Designing a nanobody against an Smr domain-containing protein

The target, an Smr domain-containing protein from a Chloroflexota bacterium: MADLGTPGEPVLDLHGLRVAEAVRRTNGFLFGEQARGTISVRIVTGHGTGAVKEAIRELLRGHPAVASARPALRTDAAMLVLLKPPRAGRRP

The starting design, a nanobody of 115 residues: QVQLVESGGALVQPGGSLRLSCAASGFTSPIIAMRWYRQAPGKEREWVAGMLVILSSTSYEDSVKGRFTISRDDARNTVYLQMNSLKPEDTAVYYCNVFSDRNYWGQGTQVTVSS

Predicted starting complex, target first:
Amino acid sequence: MADLGTPGEPVLDLHGLRVAEAVRRTNGFLFGEQARGTISVRIVTGHGTGAVKEAIRELLRGHPAVASARPALRTDAAMLVLLKPPRAGRRP
Amino acid sequence: QVQLVESGGALVQPGGSLRLSCAASGFTSPIIAMRWYRQAPGKEREWVAGMLVILSSTSYEDSVKGRFTISRDDARNTVYLQMNSLKPEDTAVYYCNVFSDRNYWGQGTQVTVSS
Repeated sequence: MADLGTPGEPVLDLHGLRVAEAVRRTNGFLFGEQARGTISVRIVTGHGTGAVKEAIRELLRGHPAVASARPALRTDAAMLVLLKPPRAGRRP
Repeated sequence: QVQLVESGGALVQPGGSLRLSCAASGFTSPIIAMRWYRQAPGKEREWVAGMLVILSSTSYEDSVKGRFTISRDDARNTVYLQMNSLKPEDTAVYYCNVFSDRNYWGQGTQVTVSS
């Protein structure tokens, strides 16, 4: 059911931002939404220079809150991200 | 102008350790990401480890987690790959990759793990 946007899914819009701010906002967004128990989020990076897109792609690799990430089906300007559940008290 | 110089590849026995280095110079745009890839004979090049420079956050391919460590020397613009508990399947040419305004690649350094 991953399409152009799931109603109610949190969305972070980063286009127009410099790389440093985009990274800081994304990092806080991922941990914040994970803590709320959010299952998935969408991150919009835009089509600009590619610098924000590449930085966010690298951030998402191995991010502690991220279970998986992939580009949205109809645009390469957004990432669909599945979050891990909150880790407090859940160590297997 | 932009140069990536890898070093540290060698022949080692299984269980051994190596440290690869990649010295980056000549960049006029901020470096965003630094990574290591490897390519075994007859196989496609695969991602091994990466770092997002602004956060110094690191990530690893599953088969190397706990054995390999990517790190960086900010003062020298050098990225390292510490490889411990080496296995024959780690045998490959290791490539440094740096993204700033585009992807830049080094020439590669050969790592061979065999008895």

The site is mostly helical. One stretch of the target runs from Val19 to Phe31 and another from Ala51 to Gly62, with loop residues beside it. The nanobody starts with Ile32 and its CDR2 residues Leu52, Ile54 and Leu55 against nonpolar side chains, while its Arg35 forms salt bridges with the target's Glu54 and Glu58. Numbering is sequential along each chain, not an antibody scheme.

All structures and binding changes here are a computational model's predictions, not observations. Each mutant is made from, and compared with, the working design, meaning the best so far.

Briefly, what does Phe99Ile do to binding?

Prediction: It improves it greatly. In CDR3, Phe99 rested only against the target's Glu54, whereas isoleucine also reaches Ala51 and Ala55. Alanines leave shallow nonpolar room on a helix, which a compact branched side chain probably fills better than a flat ring. The nanobody's Ile32 trades those alanines for the target's Val19 and Ala20. This mutant becomes the working design.

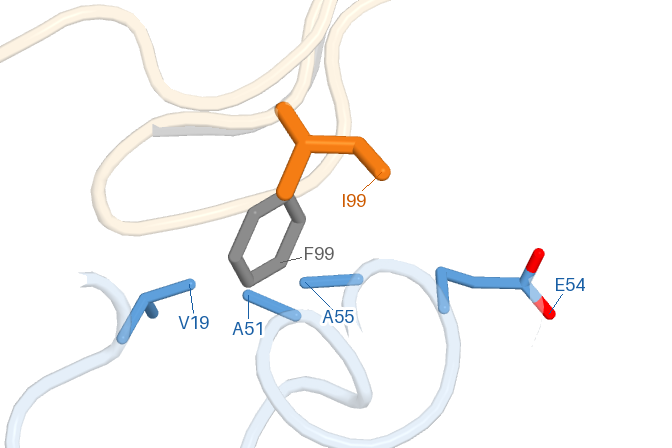
Phe99Ile near the target's Ala51, Glu54 and Ala55, with the old binder laid onto the new pose; in the close-ups, old side chains are gray, new ones orange and target residues blue. In every panel, a dashed line is a polar contact in that particular model; a bond that most other predictions lack is treated as absent in the text.

How is the favourability of binding affected by Ile99Thr/Asp101His/Arg102Tyr?

Prediction: It drops sharply. Of the three CDR3 residues, Thr99 keeps the target's Ala51 but loses Glu54 and Ala55, His101 retains a backbone hydrogen bond to the target's Thr49, and Tyr102 settles against that threonine. The nanobody's Trp47 also loses its hydrogen bond to the target's Glu58. A smaller, more polar residue at 99 is a plausible cause, though it is not tested alone.

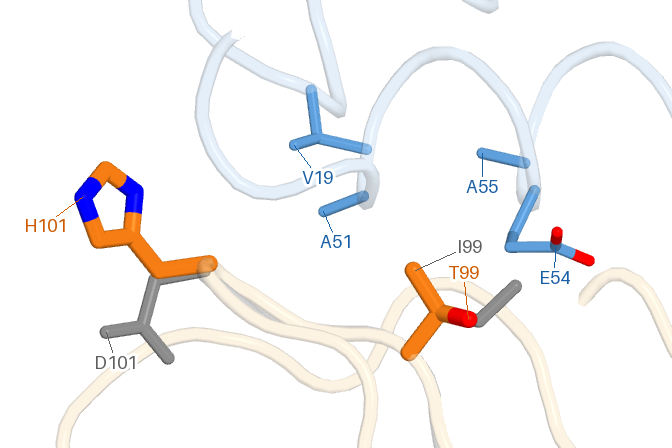
Ile99Thr and Asp101His near the target's Ala51, Glu54 and Ala55.

Is Asn103Lys likely to improve, impair or maintain binding?

Prediction: It likely impairs it. Both side chains at this CDR3 position lie against the target's Glu54. Lysine might seem a natural partner for glutamate, but no salt bridge forms here, and the contacts do not explain the loss.

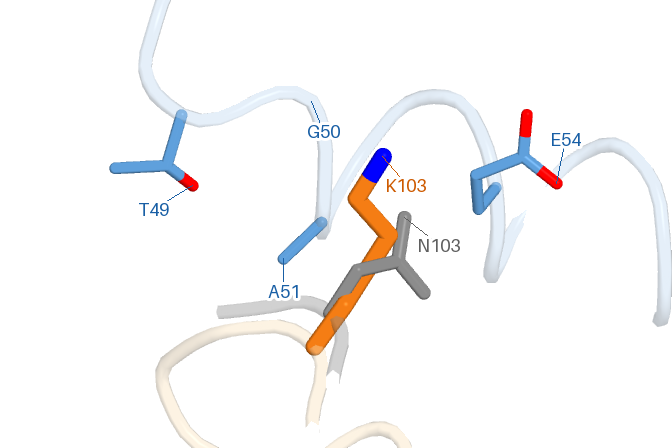
Asn103Lys near the target's Ala51 and Glu54.

Does Gly50Asp/Leu52Ala help, hurt or leave binding alone?

Prediction: It hurts badly, and the model cannot place the nanobody reliably. In CDR2, Gly50 only grazed the target's Glu58, while Leu52 covered Val23, Glu58 and Leu59. Aspartate would put negative charge beside a glutamate, and alanine would remove nonpolar bulk. Either could be responsible.

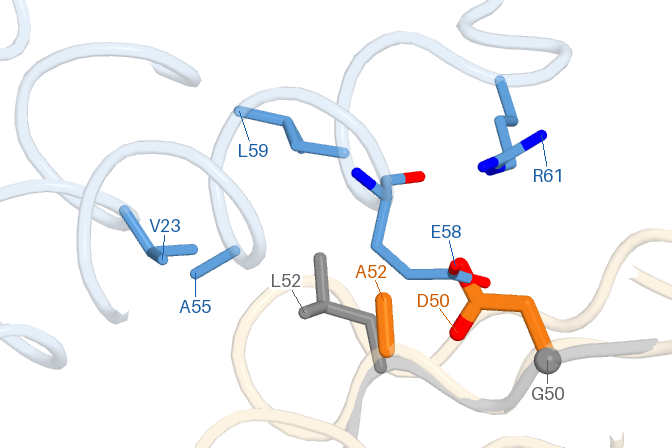
Gly50Asp/Leu52Ala laid onto the earlier pose, near the target's Val23, Glu58 and Leu59.

What happens to binding with Leu55Ser/Asn103Lys?

Prediction: It is much impaired. Leu55 lay against the target's Val23 and Asn27, but serine makes no lasting contact. The nanobody's neighbouring Ile54 comes away from the target's Ala20 and Val23, and its Trp47 loses the hydrogen bond to Glu58. Lys103 does form a salt bridge with the target's Glu54 this time, without rescuing the mutant. Since the lysine alone cost less, losing the leucine probably adds to the damage.

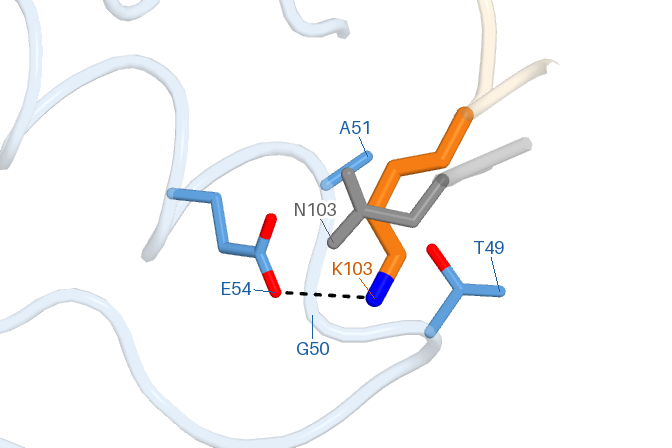
Asn103Lys near the target's Gly50, Ala51 and Glu54.

Does binding become more or less favourable with Ile32Val/Ser57Tyr?

Prediction: It becomes more favourable. In CDR1, Val32 keeps isoleucine's contacts with the target's Val19 and Ala20. In CDR2, Ser57 had no steady partner, whereas tyrosine hydrogen bonds to the target's Asn27 and lays its ring against Leu59, His63 and Pro64. That added surface is the likelier source of the gain, although the mutations come together. Both enter the working design.

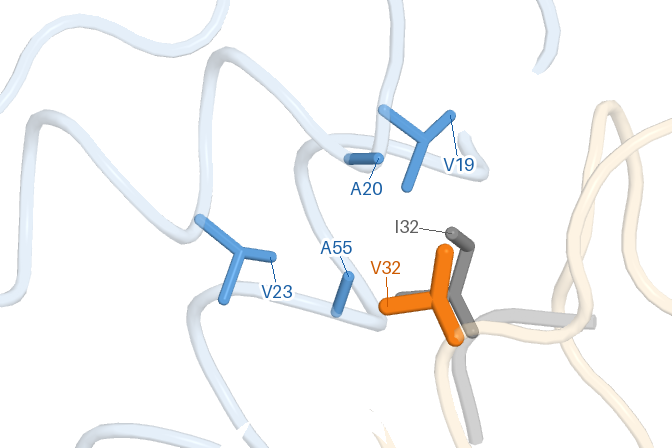
Ile32Val near the target's Val19, Ala20 and Val23.

Would you expect Ser29Phe/Leu52Ile/Ser56Gly to improve, impair or maintain binding?

Prediction: It likely improves it. Positions 29 in CDR1 and 56 in CDR2 have no consistent target contact before or after. Ile52 keeps the target's Glu58 and Leu59 but gives up Val23, which the nanobody's Val32 now touches. The nonpolar side chains may fit together better, or glycine may ease the loop's turn, but the contacts do not decide it. All three are carried forward.

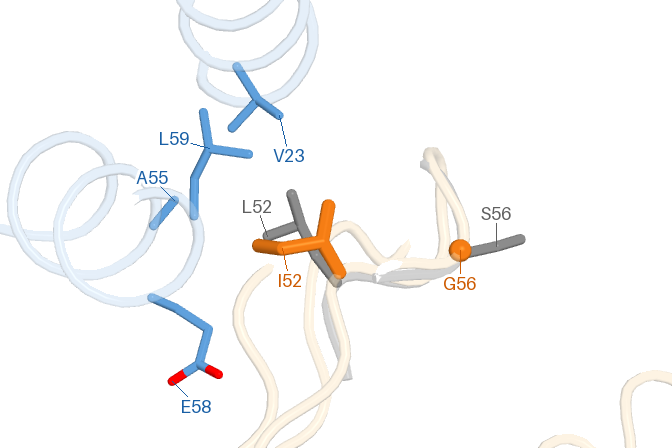
Leu52Ile and Ser56Gly, with the target's Val23, Glu58 and Leu59.

How would you rate Arg35His: helpful, harmful or neutral?

Prediction: Very harmful. Arg35, in CDR1, formed salt bridges with the target's Glu54 and Glu58. Histidine, shorter and mostly uncharged, manages a hydrogen bond and packing with Glu58 alone. The mutation removes a positive charge close to the target's Arg61, but that relief apparently counts for much less than the lost charge pairing.

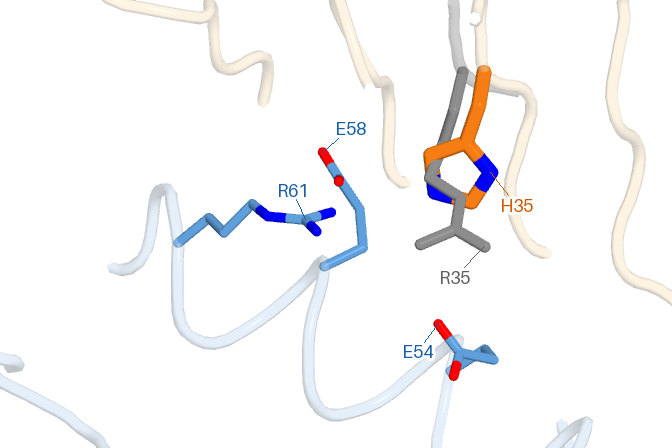
Arg35His near the target's Glu54, Glu58 and Arg61.

In short, how does binding fare with Gly50Tyr/Ile52Leu?

Prediction: It is severely impaired, and no dependable pose emerges. Ile52 sat against the target's Glu58 and Leu59, but leucine served there in earlier working designs, so suspicion falls on Tyr50. Glycine lay at the edge of contact with the target's Glu58, and there may be no room for a ring.

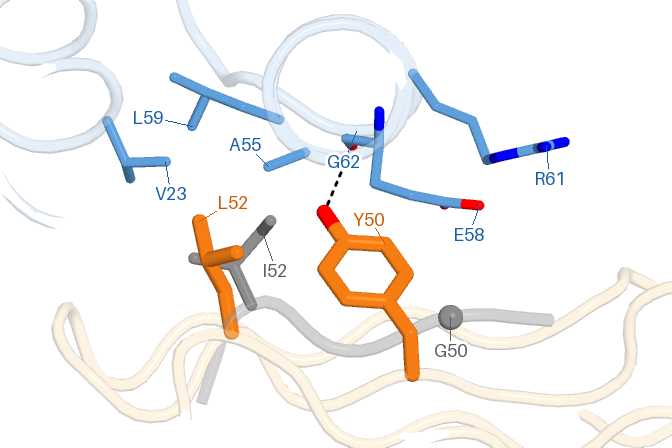
Gly50Tyr/Ile52Leu near the target's Glu58, Leu59 and Arg61.

How does Thr58Gln affect the favourability of binding?

Prediction: It is essentially unaffected. Either residue at this CDR2 position merely brushes the target's Gly62, so the longer polar side chain seems to have little to gain or disturb. The working design keeps threonine.

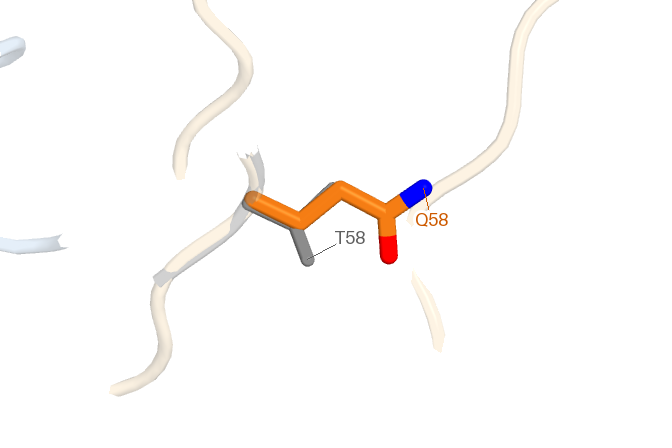
Thr58Gln, with no target residue close enough to be drawn.

What is your estimate for Met51Gln/Ile54Tyr/Leu55Ile?

Prediction: It likely impairs binding. Position 51 stays marginal to the target's Glu58, but the other CDR2 changes give up surface. Ile54 covered the target's Ala20, Val23 and Arg24, while tyrosine finds no stable partner. Ile55 keeps the target's Asn27 and loses Val23. This helix face appears sensitive to side-chain shape as well as to hydrophobicity.

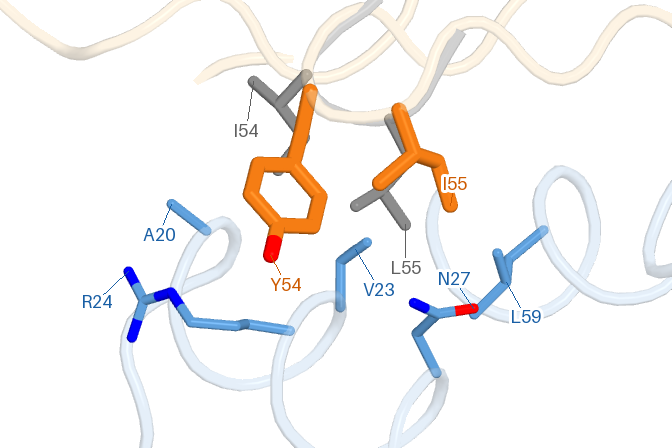
Ile54Tyr and Leu55Ile near the target's Ala20, Val23, Arg24 and Asn27.

Does Thr58Ser/Ser100Gly/Asp101Arg help, hurt or make no difference?

Prediction: It hurts. Ser58 loses a faint contact with the target's Gly62. In CDR3, positions 100 and 101 still only skim the target around Val19. Such small differences do not account for the result, though added loop flexibility or the reversed charge could contribute.

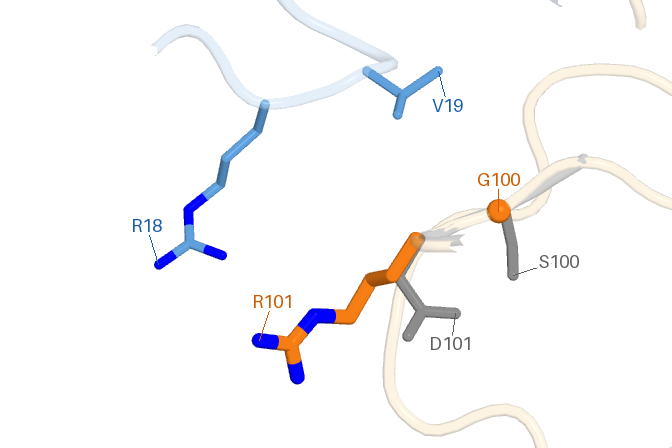
Ser100Gly and Asp101Arg near the target's Arg18 and Val19.

Briefly, what does Arg35Ala/Ile54Tyr/Asp101Val do to binding?

Prediction: It impairs it greatly, leaving the pose uncertain. Alanine cannot pair with the target's Glu54 and Glu58, and tyrosine replaces the isoleucine that fitted Ala20, Val23 and Arg24. Asp101 was peripheral. The result agrees with the earlier losses involving positions 35 and 54, without apportioning blame.

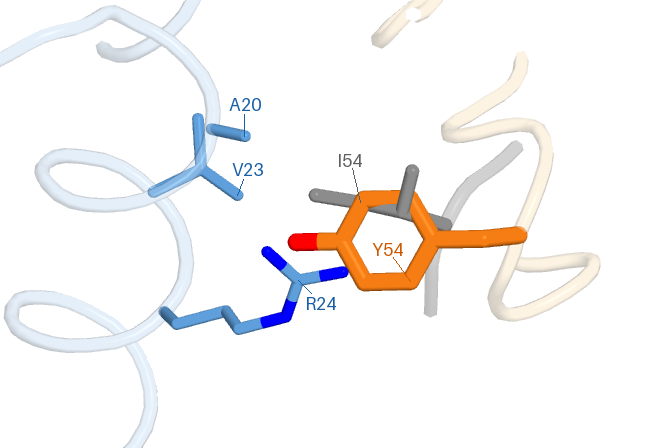
Ile54Tyr laid onto the earlier pose, near the target's Ala20, Val23 and Arg24.

Which way does the favourability of binding move with Arg35Ser/Leu55Glu?

Prediction: It goes far down, and the model settles on no trustworthy arrangement. Serine removes the positive charge facing the target's Glu54 and Glu58. Glutamate puts a negative one where leucine met the target's Val23 and Asn27. Both changes plausibly mismatch their surroundings.

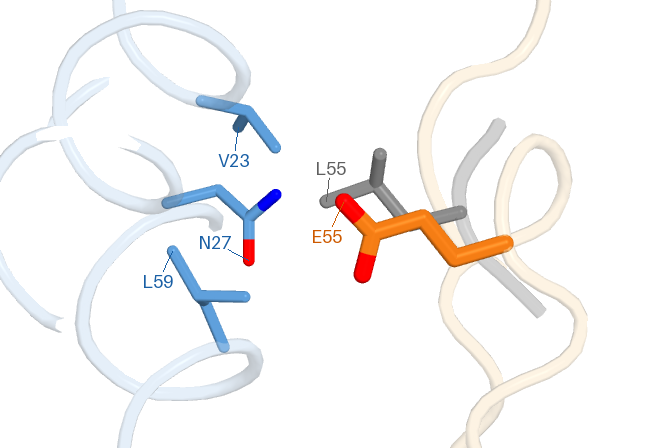
Leu55Glu laid onto the earlier pose, near the target's Val23, Asn27 and Leu59.

Is Arg35His/Tyr57Gln likely to improve, impair or maintain binding?

Prediction: It likely impairs it heavily. His35 touches the target's Glu58 without a salt bridge. Gln57 hydrogen bonds to the backbone of the target's Leu59 and meets Gly62, but abandons Asn27, His63 and Pro64. Arg35His is very costly by itself, so glutamine's share is unclear.

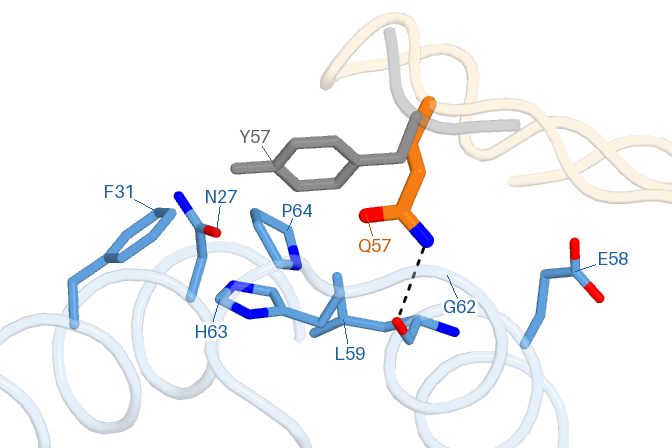
Tyr57Gln near the target's Asn27, Leu59, Gly62, His63 and Pro64.

Would you call Ile52Tyr/Ser100Leu helpful, harmful or neutral?

Prediction: Very harmful, with no convincing docked position. Ile52 fitted against the target's Glu58 and Leu59 in the middle of the interface, where tyrosine may be too bulky. Ser100 scarcely reached the target's Val19, but leucine there could also disturb the fit.

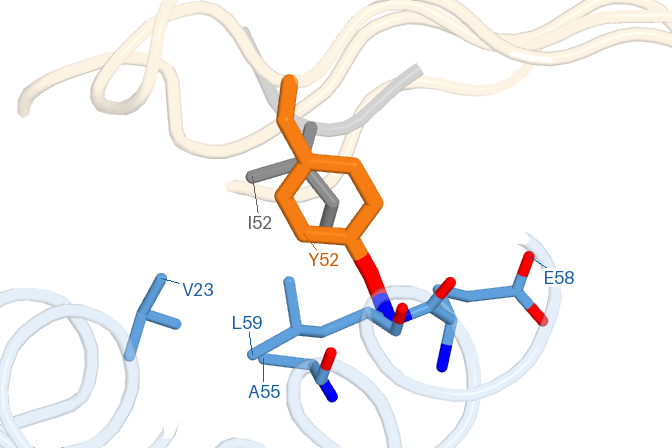
Ile52Tyr near the target's Val23, Ala55, Glu58 and Leu59.

What happens to binding with Tyr57His/Ser100Thr?

Prediction: It is impaired. His57 hydrogen bonds to the backbone of the target's Leu59 and Arg61 and touches Leu59 and Gly62, but loses Asn27, His63 and Pro64. Thr100 remains marginal, and the nanobody's Phe29 picks up the target's Arg18. The new contacts apparently do not replace what the larger ring covered.

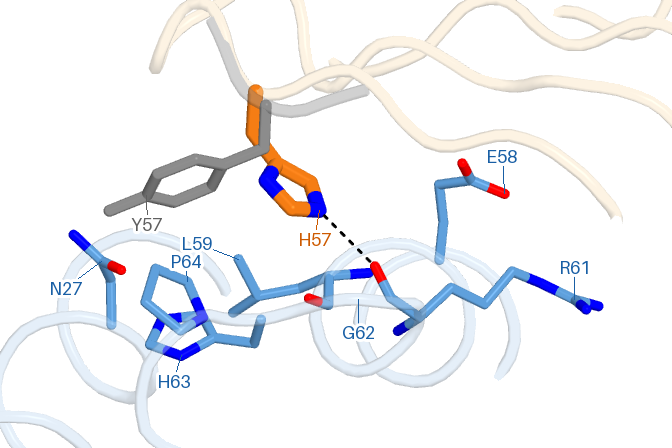
Tyr57His near the target's Leu59, Arg61, His63 and Pro64.

How is the favourability of binding affected by Val32Ile/Tyr57Phe/Ile99Phe?

Prediction: It falls steeply, and the binding mode becomes unclear. Two mutations restore starting residues, replacing Val32 against the target's Val19, Ala20 and Val23, and Ile99 against Ala51, Glu54 and Ala55. The third removes the hydroxyl that bonded to the target's Asn27. Given the first mutant's result, Phe99 is the leading suspect.

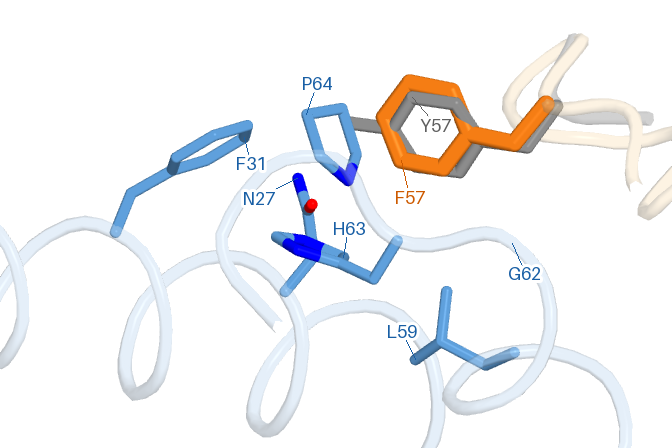
Tyr57Phe near the target's Asn27, Phe31, His63 and Pro64.

What would you estimate for Tyr57Phe alone?

Prediction: It likely maintains binding. Phenylalanine loses the hydrogen bond to the target's Asn27, keeps Leu59, His63 and Pro64, and adds Phe31. The ring therefore seems to matter more than the hydroxyl, and the previous mutant's loss probably involves its other mutations. The working design keeps tyrosine.

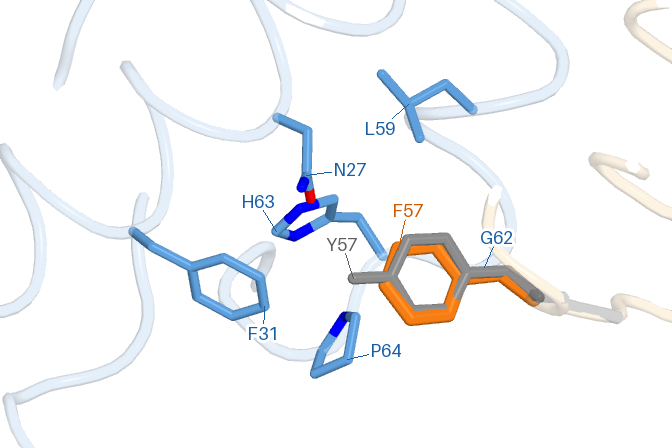
Tyr57Phe near the target's Phe31, Leu59, His63 and Pro64.

The best design overall carries Ser29Phe/Ile32Val/Leu52Ile/Ser56Gly/Ser57Tyr/Phe99Ile. It is predicted to bind far better than the start, through a confidently modelled interface.

Its sequence: QVQLVESGGALVQPGGSLRLSCAASGFTFPIVAMRWYRQAPGKEREWVAGMIVILGYTSYEDSVKGRFTISRDDARNTVYLQMNSLKPEDTAVYYCNVISDRNYWGQGTQVTVSS

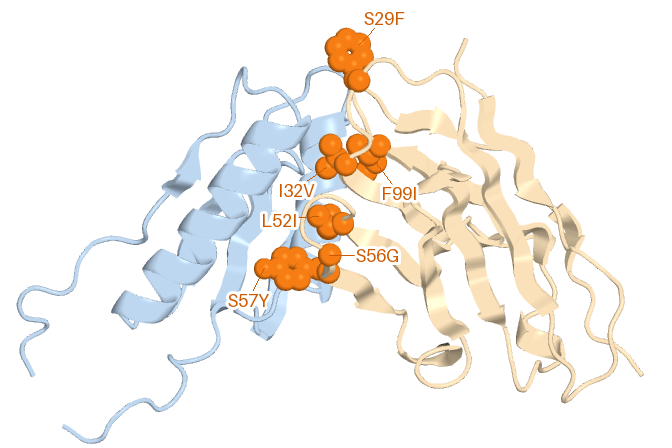
The final complex, with the target pale blue, the binder pale orange and side chains that differ from the start as orange spheres.

For this target, the predictions favour a charged anchor flanked by well-fitted nonpolar side chains. The anchor is the nanobody's Arg35, paired with the target's Glu54 and Glu58, while its Trp47 and Ser59 hydrogen bond to Glu58 and rest against Arg61. Aliphatic nanobody residues cover the helices: Ile99 on the target's Ala51 and Ala55, Ile52 on Glu58 and Leu59, and Val32, Ile54 and Leu55 around Val23. Nanobody position 57 favours tyrosine or phenylalanine against the target's Leu59, His63 and Pro64.

The predictions argue against replacing the nanobody's Arg35, returning to phenylalanine at 99 or putting lysine at 103. On the less direct evidence of combined mutations, they also discourage enlarging Gly50, alanine at 52, tyrosine at 52 or 54, and polar residues at 55 or 99. An added salt bridge or hydrogen bond is not expected to make up for lost packing here.